Reshaping an antibody interface against BolA

The target is the bacterial transcriptional regulator BolA: MSGLAELIAERLATLEPVYVELDDDSAAHAGHPGAAGGAGHFSVTIVSHCFSGAPRLARHRAVLDRVADLIPHPVHALAIRAYTPDEYFPAHERTAR

The starting binder is an antibody Fv: VH: QVQLQESGPGLVKPSETLSLTCTVSGFSINKHYLHWVRQAPGKGLEWLGVIARIGEPYYNTPFTSRLTISVDTSKNQFSLKLSSVTAADTAVYYCARLTVTPRIHWGQGTLVTVSS VL: EIVLTQSPDFQSVTPKEKVTITCRASQSIDDRLHWYQQKPDQSPKLLIKHASTLQSGIPSRFSGSGSGTDFTLTINSLEAEDAATYYCQQKETFPWTFGQGTKLEIK

The site on BolA spans a strand running from hydrophobic Val18, Tyr19 and Val20 to acidic Glu21 and Asp23, plus positively charged Arg81 and an aromatic patch at Tyr88 and Phe89. All structures and outcomes here come from computation, not experiment.

Numbering is sequential along each chain, and residues without a heavy-chain or light-chain label are BolA's. Each trial is compared with the working design, the best so far, and only improvements carry forward.

1. Does heavy-chain Y58N+L98R send binding up, down or nowhere? The tyrosine rests on Phe89, and the leucine grazes Glu21. Result: Down, in the prediction. Asparagine still meets Phe89, and arginine hydrogen-bonds to Tyr19 and Val20's backbone. Losing a ring or burying a charge may outweigh those bonds.

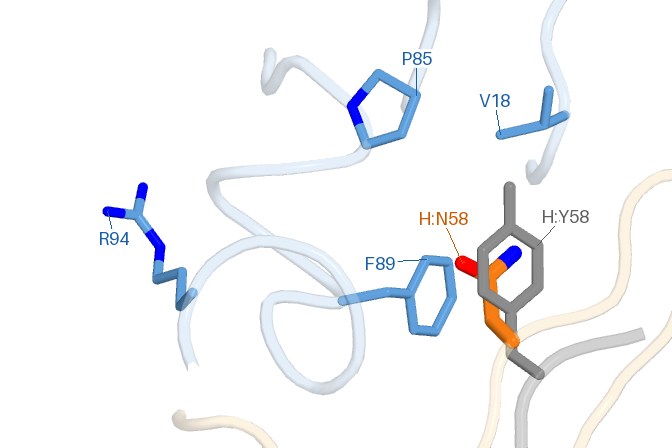
Heavy-chain Y58N near Val18 and Phe89, with the old side chain gray, the new one orange and target residues blue. The close-ups each come from a single predicted structure, whose polar contacts are dashed; only those that persist from model to model count as bonds in the text.

2. Is heavy-chain A52L+V100N a gain, a loss or neutral? The alanine touches Val18, while the valine skims Glu21 and Asp23. Result: A large predicted gain, and both mutations stay. Leucine reaches Phe89 and asparagine settles against Asp23. More hydrophobic bulk by the ring and a polar group by the acid plausibly fit better.

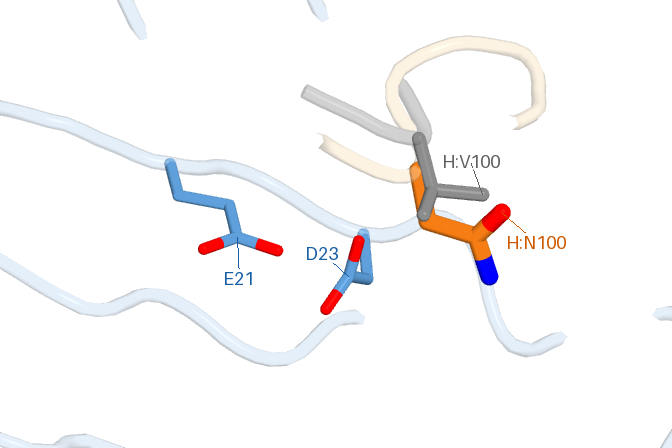
Heavy-chain V100N beside Glu21 and Asp23.

3. What does light-chain T93Q+F94G do to binding? The threonine hydrogen-bonds to the backbone of Glu87 and Tyr88, and the phenylalanine lies against Tyr88 and Phe89. Result: Predicted binding strengthens, and the pair is kept. Glutamine holds the Glu87 bond and adds Pro90, while glycine preserves a backbone bond to Tyr88. Heavy-chain Arg53 gains a backbone bond to Val18, so the interface may be settling more comfortably overall.

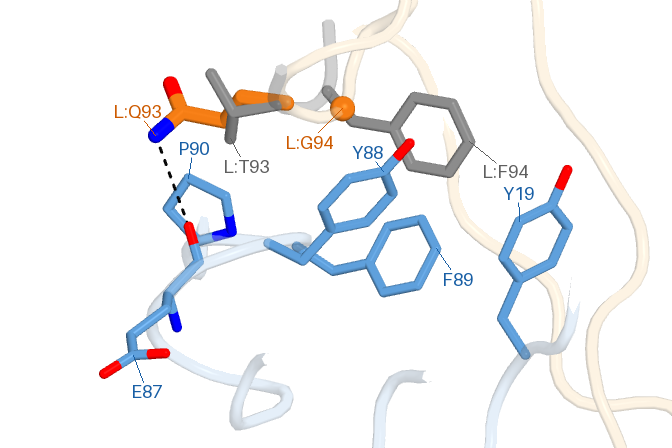
Light-chain T93Q+F94G with Glu87, Tyr88, Phe89 and Pro90.

4. Should we worry about light-chain D31W+Q93I? The aspartate forms a salt bridge with Arg81, and the glutamine bonds to Glu87's backbone. Result: Yes, binding is predicted to worsen. Tryptophan finds no lasting partner, and isoleucine touches Tyr88 and Pro90. That packing probably cannot repay the lost polar interactions.

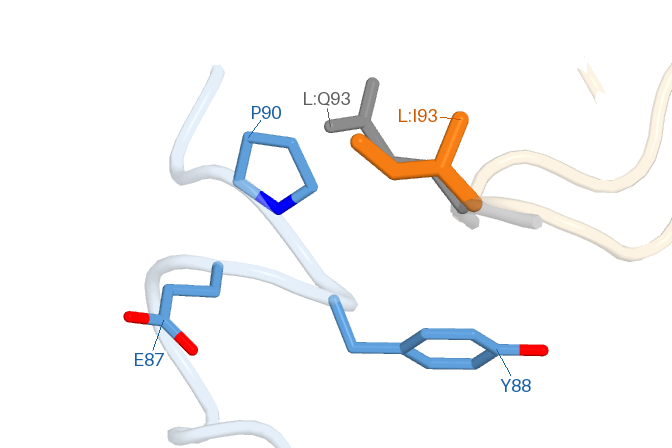
Light-chain Q93I near Glu87, Tyr88 and Pro90.

5. Does heavy-chain N100V with light-chain Q93D affect binding at all? The asparagine now only brushes Glu21 and Asp23, while the glutamine engages Glu87 and Pro90. Result: Yes, it weakens modelled binding. Valine remains marginal, and aspartate trades glutamine's partners for Tyr88. The lost Glu87 bond is again a suspect.

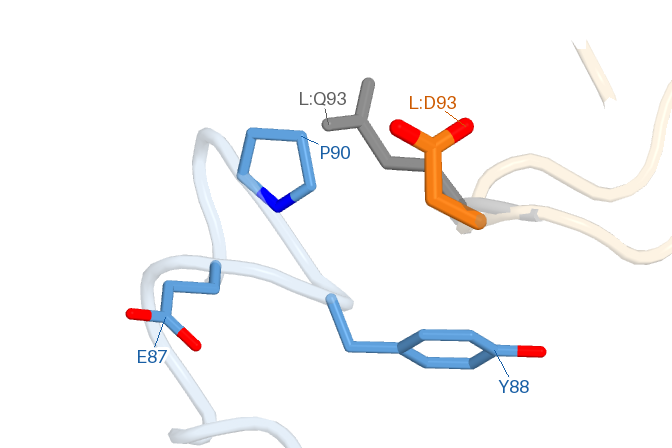
Light-chain Q93D near Glu87, Tyr88 and Pro90.

6. Up, down or flat for heavy-chain Y33P+L52A? The tyrosine covers Tyr19 and Val20, bonding to the latter's backbone, and the leucine spans Val18, Tyr19 and Phe89. Result: Predicted binding goes down. Proline keeps only Tyr19 and alanine only Val18. The smaller side chains likely leave this hydrophobic surface poorly covered.

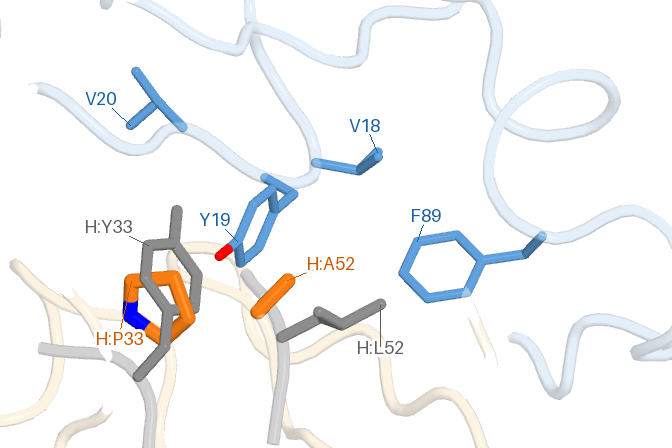
Heavy-chain Y33P+L52A with Val18, Tyr19, Val20 and Phe89.

7. Gain, loss or neutral for heavy-chain Y58N with light-chain P95L? The tyrosine contacts Phe89 and His92 and bonds to Pro90's backbone; the proline has no stable target partner. Result: A large predicted loss. Asparagine hardly reaches Phe89, leucine stays unengaged, and the binder shifts position. The tyrosine may be an anchor, though the proline could also matter by shaping its loop.

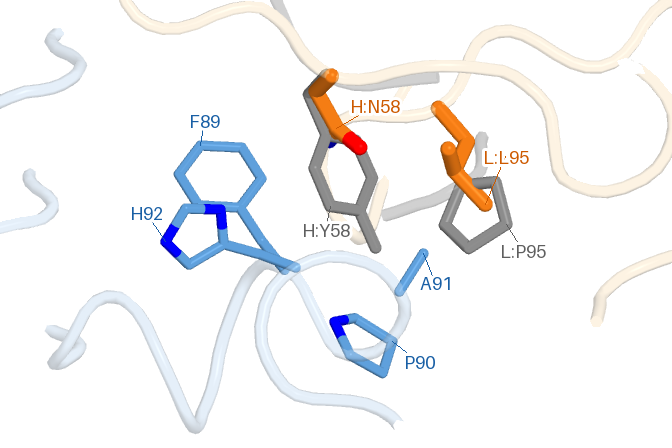
Heavy-chain Y58N and light-chain P95L with Phe89, Pro90 and His92.

8. What follows from heavy-chain Y33F+R53P? The tyrosine bonds to Val20, and the arginine pairs backbone to backbone with Val18. Result: Computed binding becomes weaker. Phenylalanine still covers the strand but lacks the bonding hydroxyl, and proline loses touch with BolA. Proline's rigid backbone, which cannot donate a hydrogen bond, may disrupt the pairing.

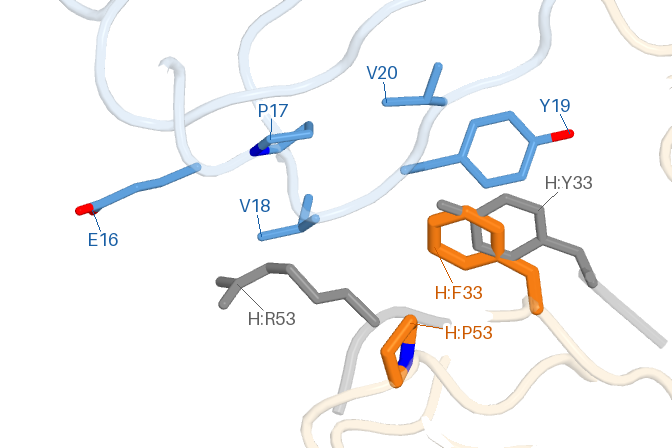
Heavy-chain Y33F+R53P along Pro17, Val18, Tyr19 and Val20.

9. Is light-chain R32S+W96F cause for concern? The arginine presses against Arg81, while the tryptophan touches Tyr19, Tyr88 and Phe89. Result: No, binding is predicted to improve, and both join the working design. Serine only skims Arg81 and Tyr83, phenylalanine retains Tyr88 and Phe89, and heavy-chain His35 now hydrogen-bonds to Tyr19. Reduced charge repulsion and extra room around Tyr19 could both contribute.

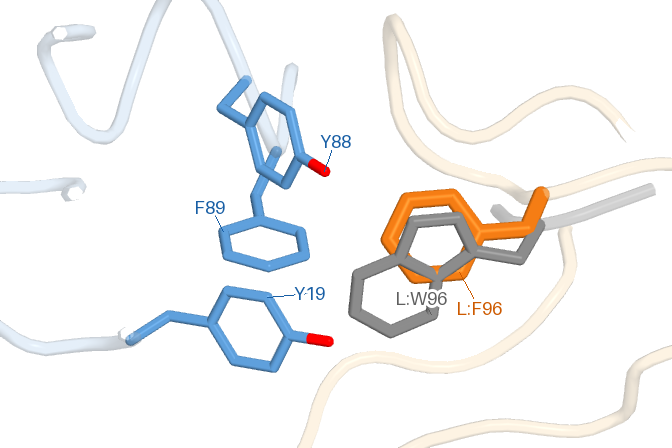
Light-chain W96F among Tyr19, Tyr88 and Phe89.

10. Does heavy-chain N100V+P102G change anything? The asparagine now hydrogen-bonds with Asp23 and Asp24, and the proline touches Met1. Result: Yes, it weakens predicted binding. Both replacements bond to Leu22's backbone, but the binder moves and heavy-chain His35 loses Tyr19. A less polar, more flexible loop may hold its position poorly.

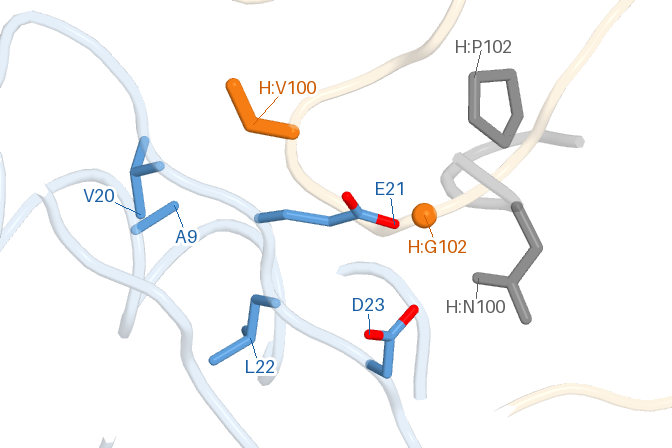
Heavy-chain N100V+P102G near Val20, Leu22 and Asp23, with the old binder overlaid on the new pose.

11. Does binding rise, fall or hold with heavy-chain V50I+Y58F? The valine grazes Tyr19 and Phe89, and the tyrosine bonds to Pro90's backbone. Result: It is predicted to fall. Isoleucine meets Tyr19 as heavy-chain His35 loses it, and phenylalanine keeps Phe89 without the Pro90 bond. Crowding or the missing hydroxyl could be responsible.

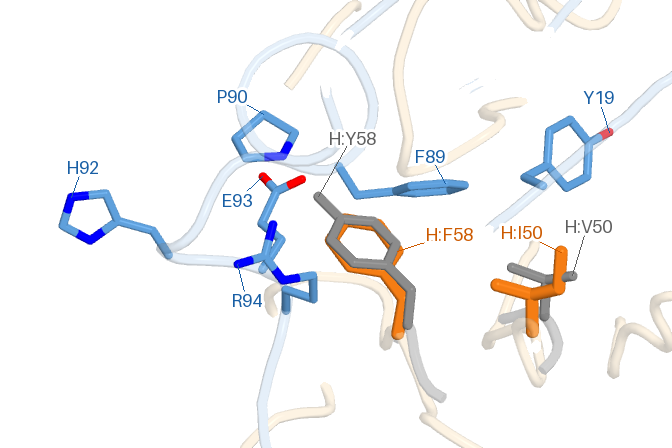
Heavy-chain V50I+Y58F with Tyr19, Phe89, Pro90 and His92.

12. Is heavy-chain V50M with light-chain T53R a gain, a loss or neutral? The valine sits at the fringe of Tyr19 and Phe89, and the threonine touches Asp25. Result: A predicted loss. Methionine reaches both rings, and arginine forms a salt bridge with Asp25 but approaches Arg81. Heavy-chain His35 again loses Tyr19, suggesting crowding, perhaps compounded by charge repulsion.

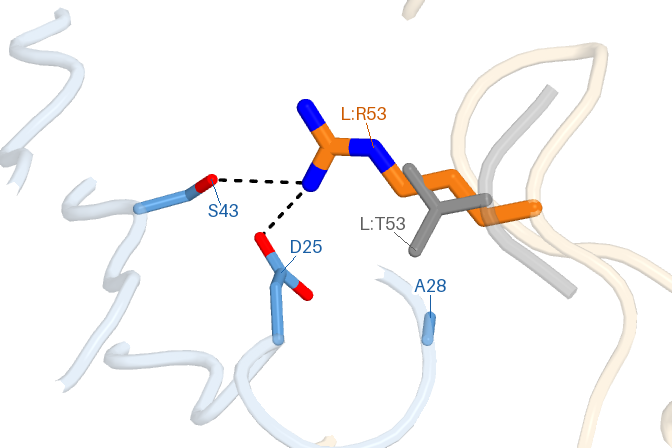
Light-chain T53R near Asp25, Ala28 and Ser43.

13. How does binding respond to heavy-chain Y33L with light-chain F96I? The tyrosine covers Val18 through Val20, and the phenylalanine meets Tyr88 and Phe89. Result: Modelled binding becomes much weaker. Leucine retains only Tyr19, and isoleucine makes no lasting contact. Branched side chains apparently lack the reach and breadth of these rings.

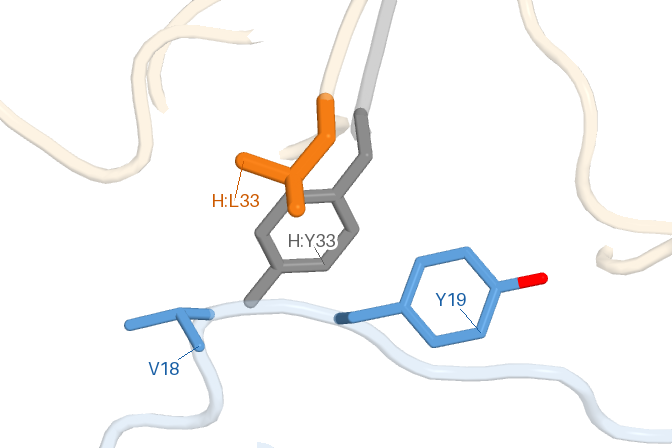
Heavy-chain Y33L beside Val18 and Tyr19, with the old binder overlaid on the new pose.

14. Should heavy-chain T99S with light-chain D31T worry us? The threonine rests on Glu21, and the aspartate pairs with Arg81. Result: No, predicted binding is about the same, so the working design stands. Serine bonds to Leu22's backbone and the new threonine to Arg81. These hydrogen bonds may offset the lost contacts.

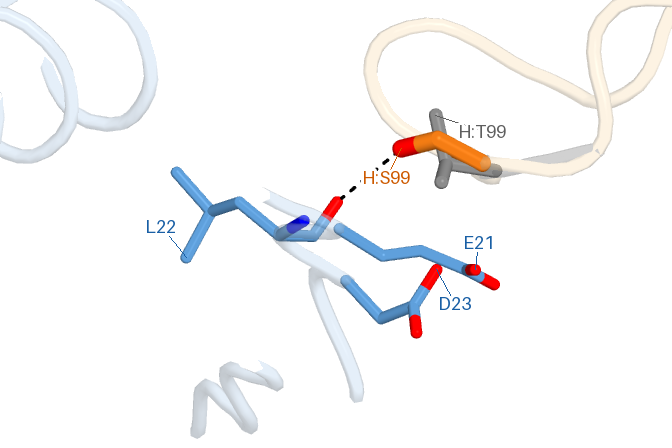
Heavy-chain T99S beside Glu21, Leu22 and Asp23.

15. Does light-chain S32D+K49H make any difference? The serine brushes Arg81 and Tyr83, while the lysine forms salt bridges with Glu21 and Asp23. Result: Yes, computed binding weakens. Aspartate finds no steady partner, and histidine scarcely reaches Asp23 and Asp25. A shorter, mostly neutral histidine probably suits these acids less than lysine does.

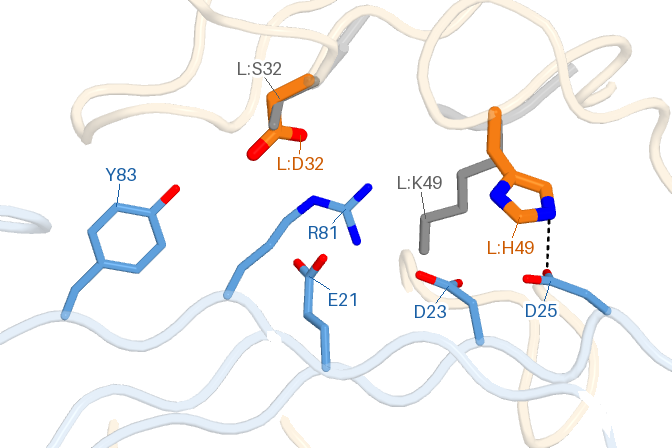
Light-chain S32D+K49H with Glu21, Asp23, Asp25, Arg81 and Tyr83.

The best design comes from trial 9 and is predicted to be far better than the start. It carries heavy-chain A52L+V100N and light-chain R32S+T93Q+F94G+W96F.

Its sequence is: VH: QVQLQESGPGLVKPSETLSLTCTVSGFSINKHYLHWVRQAPGKGLEWLGVILRIGEPYYNTPFTSRLTISVDTSKNQFSLKLSSVTAADTAVYYCARLTNTPRIHWGQGTLVTVSS VL: EIVLTQSPDFQSVTPKEKVTITCRASQSIDDSLHWYQQKPDQSPKLLIKHASTLQSGIPSRFSGSGSGTDFTLTINSLEAEDAATYYCQQKEQGPFTFGQGTKLEIK

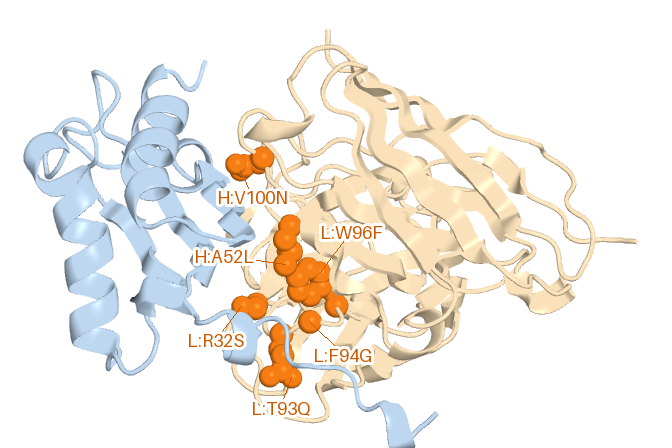
The final complex, with BolA pale blue, the binder pale orange and side chains that differ from the start as orange spheres.

So what does BolA want from a binder? Mutations come in pairs here, so single-position preferences are inferences. Over the hydrophobic strand and aromatic patch, the predictions favor rings at heavy-chain Tyr33 and Tyr58 and light-chain Phe96, supported by heavy-chain Leu52. They also favor backbone bonds from heavy-chain Arg53 and light-chain Gly94, and a compact heavy-chain Val50 that leaves heavy-chain His35 access to BolA's Tyr19.

Around that core, they favor polar heavy-chain Asn100 and positive light-chain Lys49 by the acidic stretch, and light-chain Gln93 reaching Glu87's backbone. BolA's Arg81 appears to suit an acidic or hydrogen-bonding partner at light-chain position 31 and a small neutral one at 32. The changes to avoid are positive charge near Arg81, extra bulk at heavy-chain position 50, loss of the core rings, and proline where a backbone bond is needed.